User: The target is a permuted papain-like amidase of the YaeF/Yiix C92 family, from Prevotellaceae.

Target sequence: MVGVINLFCGCQTTRQRAANGMLIATERHLKTGDLLFAFDPRGNAITAVTSGVQGLKIDHVGIVLKDKKQVVVAEATSRKGVILTPLAEFLTHNTIPGDRYPSVVRGRLKTNFDEAVLRTRVNHYLGLPYDSLYMPDDSAMYCSELVQKCYVSKGGKAIFPTIPMSFHDASGQITPYWKAFYAQRHKAVPEGMSGTNPGQLSRDSVLKISALPSY

Starting minibinder: TLAEAVIEEFIKSPGGNPRFYQFLLDHVFGPDPETAKQFKEAYEKNKDRIPEEARKYIERYLAE

The predicted pose of the binder on its target:
């Protein structure tokens, strides 16, 4: 007798079953309009010039949209622009190799927002290219800009403010990365121009920040 | 140069977030072929300084 049948039946490991359980719990916890903030524990060129909630080095944000049996994340990505990413794929993209958990926290609005407008605006922006220059116009989109432009109160007012952008680190210097980035594009660093960043959004008092899944 | 700045980001961010790695490379390999060439040259010169996980990501990206 060849004793290989049990090997095929047992291909899912204890770690895989735990990861599936966390995904299912996360899907149950999430609601349309939740924000997913991704962070890099080691920091990077984006976080060198921003500040996230509770000192988290937040460099990305996406919008949860939940429909019946599907949870997707609306996000502006460098490669594909504004897309809908399946939750599992979003979490995998934001898990550092070797880590057990995604480097992601949830932000939930403490106040009401207009979900119909959120969905309409996300749909309107789908397919826009990534805004590599971080300009305020609607012809391209970066991650926190998508959030700022899509979230309104039921009275029609934007929920998230814009701020003057800064490309200075804690020492007060425009960082070498951002100098080189804009020099390559033959543009001045747009210091002071109206914009957003995901760290600034994560610190907004209208949000309750929690872990994923909620423990 | 941007190529050199991106190499330094890979050196400083061992085991970093794959989405940020994609961000860096997408902004180097956009419509500017000279920046892409400069990055490939800087990578070959500096790959011993780049952590293993970042090198694996870069190699997969370049194979596309």
């Amino acid at each position: 007798m060849v004793g290989v049948i049990n090997l095929f039946c047992g291909c899912q490991t204890t770690r895989q079953r735990a990861a599936n359980g966390m995904l299912i719990a996360t899907e149950r916890h999430l609601k349309t309009g939740d924000l997913l903030f991704a962070f890099d524990p080691r920091g990077n060129a984006i976080t060198a010039v921003t500040s996230g909630v509770q000192g988290l080095k937040i460099d990305h944000v996406g919008i949860v949209l939940k429909d019946k049996k599907q949870v997707v994340v609306a996000e502006a990505t460098s490669r594909k622009g504004v897309i809908l990413t399946p939750l599992a794929e979003f979490l995998t993209h934001n898990t550092i190799p070797g880590d057990r958990y995604p480097s992601v926290v949830r932000g939930r609005l403490k106040t009401n927002f207009d979900e119909a407008v959120l969905r309409t605006r996300v749909n309107h922006y789908l397919g826009l290219p990534y805004d590599s220059l971080y300009m305020p116009d609607d012809s391209a989109m970066y991650c926190s800009e998508l959030v700022q432009k899509c979230y309104v109160s039921k009275g029609g007012k934007a929920i998230f403010p814009t701020i003057p952008m800064s490309f200075h680190d804690a020492s007060g210097q425009i960082t070498p990365y951002w100098k080189a980035f804009y020099a390559q594009r033959h543009k001045a660093v747009p210091e002071g121009m109206s914009g957003t960043n995901p760290g600034q959004l994560s610190r907004d008092s209208v949000l309750k920040i929690s872990a994923l899944p909620s423990y | 140069t941007l190529a050199e700045a991106v190499i330094e980001e890979f050196i400083k961010s061992p085991g970093g977030n794959p989405r940020f790695y994609q961000f860096l490379l997408d902004h180097v390999f956009g419509p500017d072929p000279e920046t892409a060439k400069q990055f490939k040259e800087a990578y070959e010169k500096n790959k011993d300084r780049i952590p293993e996980e970042a090198r694996k990501y870069i190699e997969r990206y370049l194979a596309e």

Model: All structures and binding effects discussed here are predicted, and none are measured.

User: The binder's A5, in helix 1, touches target Y177. In helix 2, P18 meets target P97, while R19 forms a salt bridge with target D59, lies against H60 and hydrogen-bonds to H93 and N94. If A5I+P18I+R19E were the only difference, would binding remain the same?

Model: No, it is predicted to fall sharply, with no reliable bound arrangement. Glutamate probably repels target D59, though the mutations are not tested separately here.

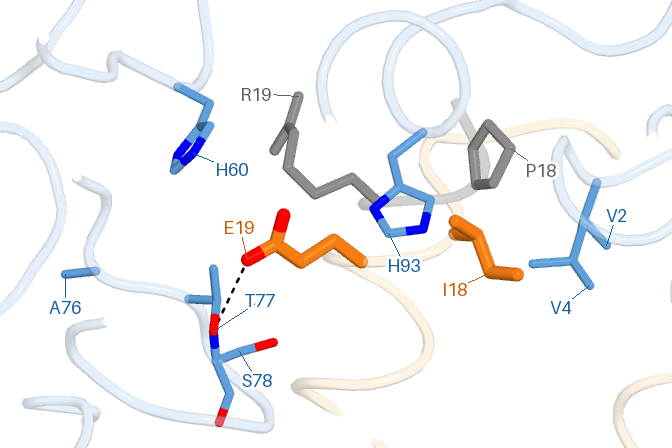
R19E and P18I near target H60, S78 and H93, with old side chains gray, new ones orange and target residues blue. The close-ups each come from a single predicted structure, whose polar contacts are dashed; the text follows the consensus of the predictions, so the two can differ.

User: Binder E9, in helix 1, touches target A45 and Y177 and hydrogen-bonds to the A45 backbone. Is the interaction likely to be reinforced by E9L+R19E?

Model: No, it is likely to be badly undermined, and the binder's placement is uncertain. The charge reversal is again a suspect, but leucine also cannot make E9's hydrogen bond.

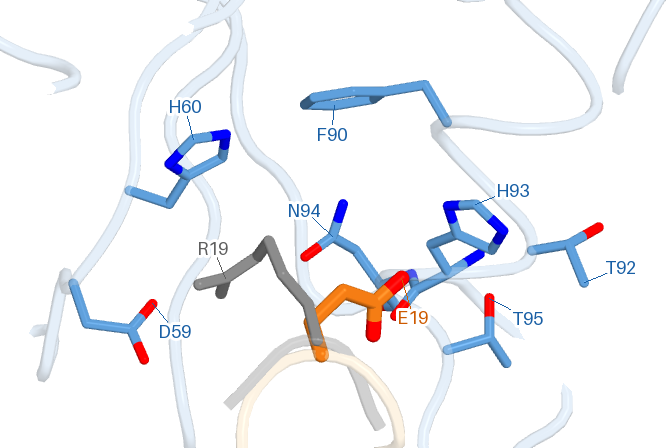
R19E laid onto the earlier design's pose, beside target D59, H60, H93 and N94.

User: Binder E53, in helix 4, only grazes target P97. Does E53Y compromise recognition?

Model: Yes, predicted recognition is compromised. The tyrosine rests more fully against P97, so the contacts don't explain the loss.

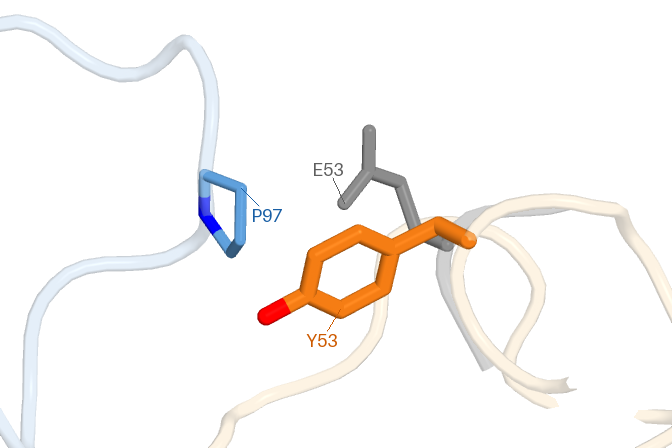
E53Y beside target P97.

User: Binder H27, in helix 2, touches target Y130, S132 and F181, and hydrogen-bonds to S132 and, through its backbone, R185. What happens with H27V?

Model: Predicted binding is roughly unchanged, so the mutation is not kept. Valine retains the F181 contact and the backbone bond to R185, suggesting that the histidine ring is dispensable.

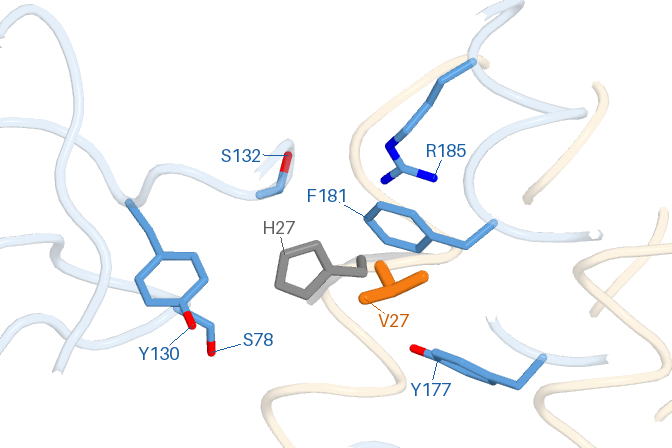
H27V among target Y130, S132, F181 and R185.

User: Binder L2, in helix 1, sits against target A180, F181 and Q184, and F20, in helix 2, against N44 and I46. Would L2D+R19A+F20W leave binding the same?

Model: No, a steep decrease is predicted, without a dependable pose. Aspartate brings charge to a largely nonpolar patch, alanine removes the salt bridge, and tryptophan may crowd its site. Any could contribute.

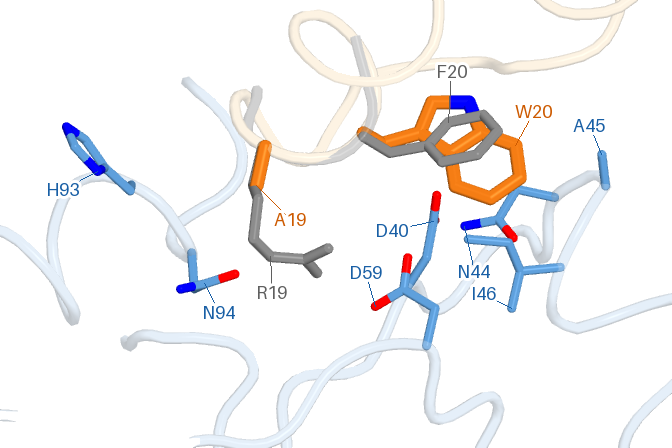
R19A and F20W laid onto the earlier design's pose, near target N44, I46, D59 and N94.

User: Is F20A alone, replacing that ring beside target N44 and I46, likely to reinforce the interaction?

Model: No, it likely undermines it. Alanine only skims target D40, N44 and D59, although binder N17 settles against target N94. A methyl group is probably too small to cover the hydrophobic I46.

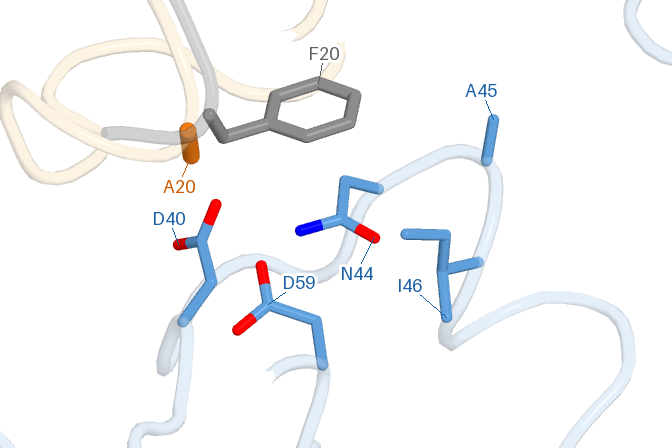
F20A near target D40, N44, I46 and D59.

User: Does R19Y, at the arginine that pairs with target D59, compromise recognition?

Model: Yes, severely in the prediction, which finds no convincing complex. Changing this position alone is enough, probably because a rigid, neutral ring cannot reproduce arginine's salt bridge and hydrogen bonding.

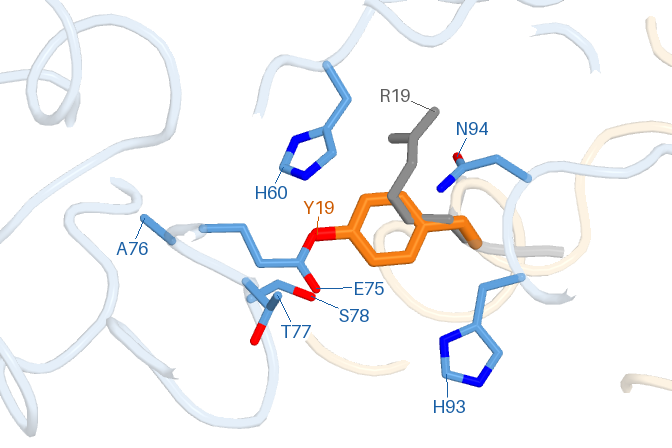
R19Y near target H60, S78, H93 and N94.

User: The binder's last residue, E64, forms a salt bridge with target R79. What happens if we go with E64D?

Model: Nothing much is predicted to change, and the starting design remains the current lead. The shorter aspartate makes no lasting target contact, so this terminal salt bridge seems to contribute little.

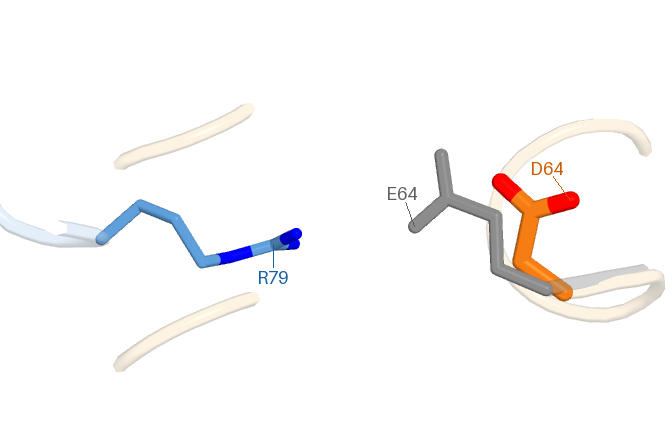
E64D near target R79.

User: Binder P14, in a loop, touches target R42, while R19 pairs with D59 and E53 brushes P97. With P14E+R19K+E53T, would binding remain the same?

Model: No, it is predicted to drop greatly, and no trustworthy pose emerges. Lysine keeps the charge but lacks arginine's branched hydrogen-bonding tip. That may matter, though the other mutations cloud the comparison.

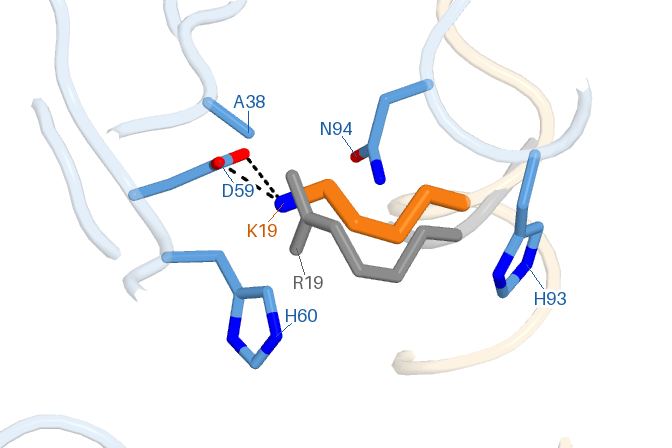
R19K near target D59, H60, H93 and N94.

User: Binder N17, in the loop before helix 2, loosely contacts target F39, D40, H93, N94 and I96. Is N17S likely to reinforce the interaction?

Model: Yes, it likely does, and this variant becomes the current lead. Serine nestles against target N94. Its smaller side chain may fit this confined spot better, and serine often stabilizes the start of a helix.

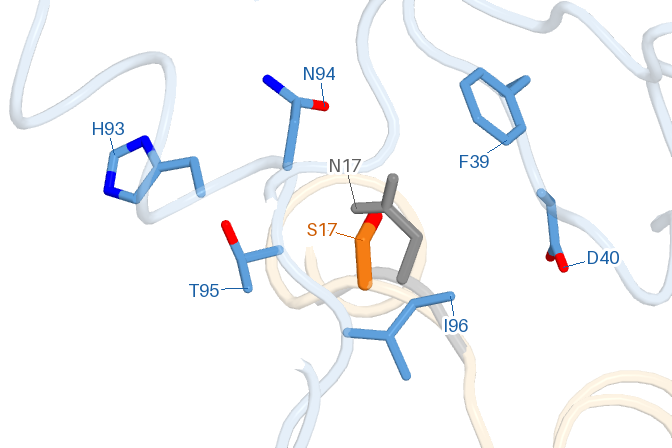
N17S among target F39, D40, H93, N94 and I96.

User: In the current lead, L2 meets target A180, F181 and Q184, its helix neighbor V6 grazes Y177, and F20 covers N44 and I46. Does L2P+V6M+F20A compromise recognition?

Model: Yes, the predicted loss is large, and the binding mode is unresolved. F20A already hurts alone, and proline may give up leucine's hydrophobic contacts. The effect of V6M is unclear.

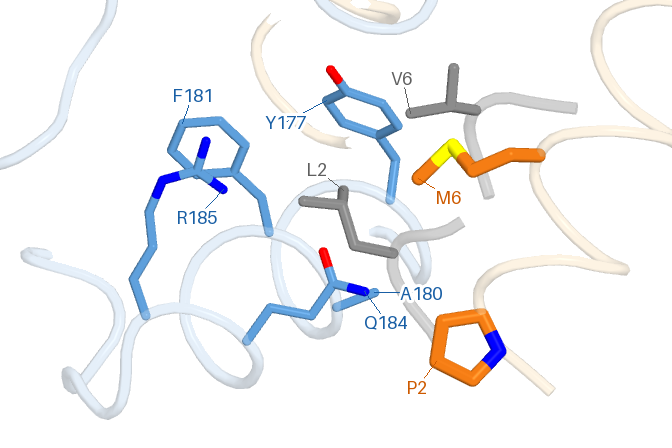
L2P and V6M near target Y177, A180, F181 and Q184.

User: Binder D26, in helix 2, hydrogen-bonds to target S78 and the R79 backbone, and forms a salt bridge with R79. E9 bonds to the target's A45 backbone. What happens with E9A+D26L?

Model: Predicted binding gets much weaker, with no well-defined complex. Neither new side chain can make those polar bonds, a plausible cause, but their shares cannot be separated.

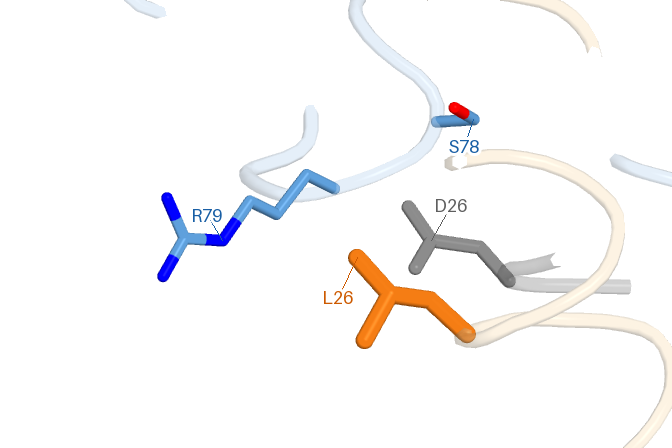
D26L beside target S78 and R79.

User: Binder F23, in helix 2, touches target I46 and Y130, T35 in helix 3 touches Q184, and R19 still pairs with D59. Would R19Y+F23Y+T35H leave binding the same?

Model: No, it is expected to decrease greatly, with no credible placement. R19Y does that alone in the starting design, so this says little about the other mutations.

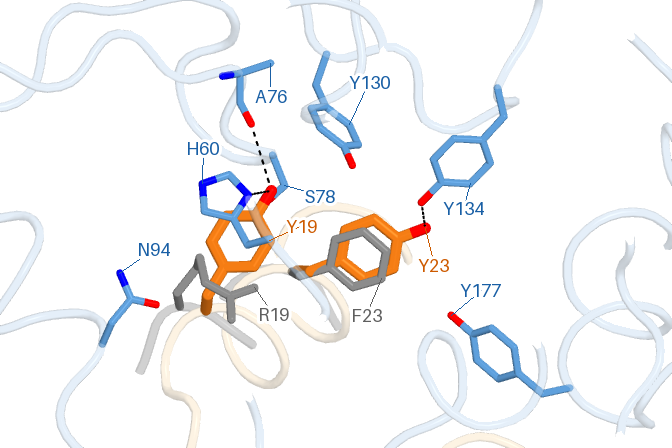
R19Y and F23Y near target H60, N94, Y130 and Y177.

User: Binder A5 meets target Y177, F20 meets N44 and I46, and T35 meets Q184. Is A5W+F20S+T35Y likely to reinforce the interaction?

Model: No, it likely undermines it substantially. The new rings keep the Y177 and Q184 contacts, but serine only brushes target D40 and D59. Binder E9 loses target A45 and binder P14 loses R42, despite gains elsewhere, such as binder H27 reaching target Y134. Uncovering I46 is a plausible contributor, as with F20A.

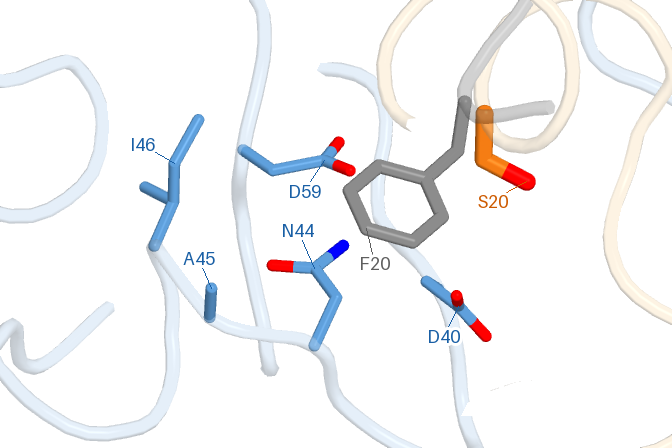
F20S near target D40, N44, I46 and D59.

User: Binder K12, in helix 1, lightly touches target R42, and R19 engages D59, H60, H93 and N94. Does K12W+R19H compromise recognition?

Model: Yes, predicted recognition suffers heavily. Tryptophan finds no stable partner. Histidine still touches target H60, H93 and N94 and keeps the backbone bond to H93, but loses the D59 salt bridge and N94 hydrogen bond. Those polar bonds probably matter more than filling the space, though K12W may contribute.

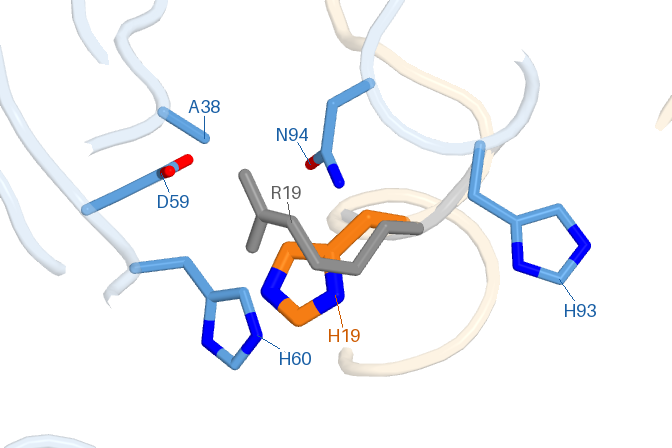
R19H near target D59, H60, H93 and N94.

User: What happens with A5V+F20Y, where the binder's alanine touches target Y177 and its phenylalanine N44 and I46?

Model: Predicted binding improves, making this the current lead. Valine reaches target P176 and A180 as well as Y177. Tyrosine keeps the ring's contacts and adds a hydrogen bond to the target's A45 backbone. Either the wider nonpolar contact or the added bond could explain the gain.

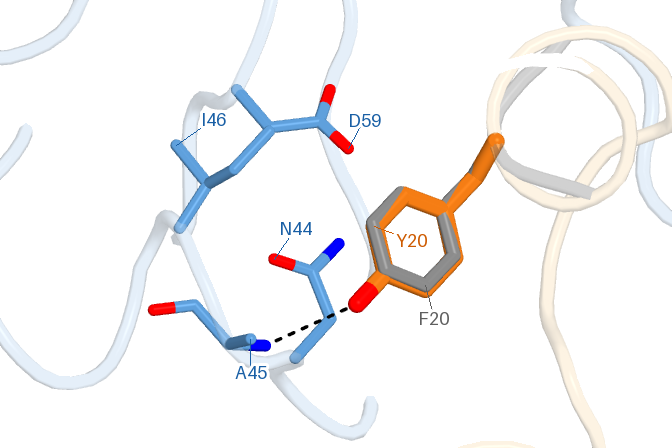
F20Y beside target N44, A45, I46 and D59.

User: Binder L2 lies against target A180, F181 and Q184. In helix 2, Q22 touches target R79, while P31 has no consistent partner. If L2F+Q22D+P31A were the only difference from the current lead, would binding remain the same?

Model: No, it is predicted to increase, and these mutations are kept. Phenylalanine adds contact with target Y177, aspartate forms a salt bridge with R79, and alanine grazes Q184 and R185. Binder F23 shifts from target Y130 toward Y177 and W178, while binder H27 also leaves Y130 and V5 leaves P176. Aromatic contact and charge pairing may both help, but neither is isolated.

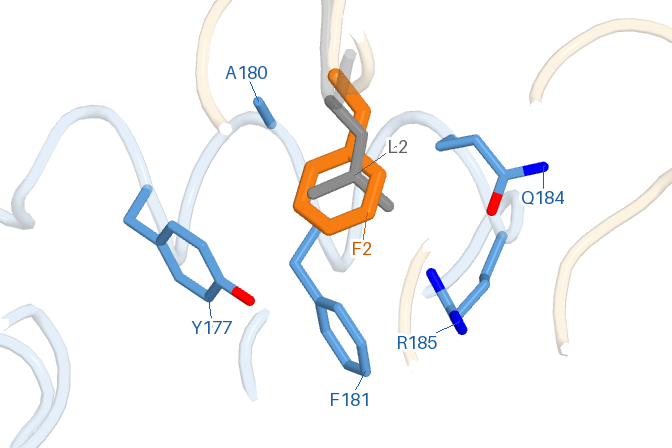
L2F among target Y177, A180, F181 and Q184.

User: Which design is best overall?

Model: That last variant, carrying L2F+A5V+N17S+F20Y+Q22D+P31A. It is predicted to bind far better than the start, with a confidently modelled interface.

Final sequence: TFAEVVIEEFIKSPGGSPRYYDFLLDHVFGADPETAKQFKEAYEKNKDRIPEEARKYIERYLAE

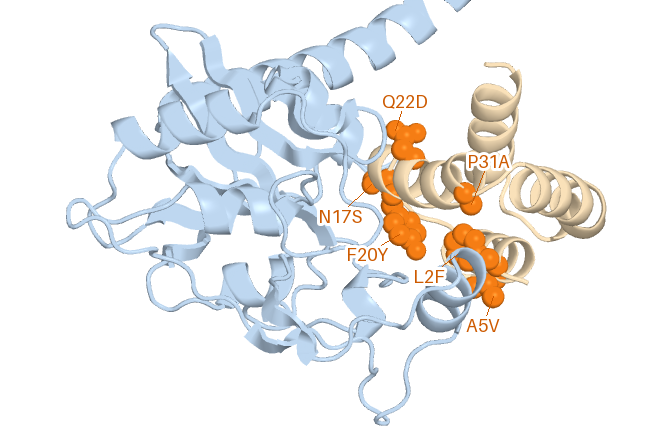
The final complex, with the target pale blue, the binder pale orange and side chains that differ from the start as orange spheres.

User: What does this target want from a binder?

Model: The predictions most clearly favor arginine at binder position 19, bonded to target D59 and N94. Every variant replacing it fares far worse, although only tyrosine is tested alone. They also favor a small serine at 17 and an aromatic ring at 20 over target I46, where tyrosine can bond to the A45 backbone.

With support only from combined mutations, they favor nonpolar side chains at binder positions 2 and 5 against the target helix bearing Y177, A180 and F181, which binder F23 and L24 also touch. The same caution applies to aspartates at 22 and 26 facing target R79, and to retaining binder E9.

Binder positions 27 and 64 tolerate the replacements tried. The predictions argue against replacing R19, shrinking position 20 or placing tyrosine at 53, where extra contact comes with weaker computed binding.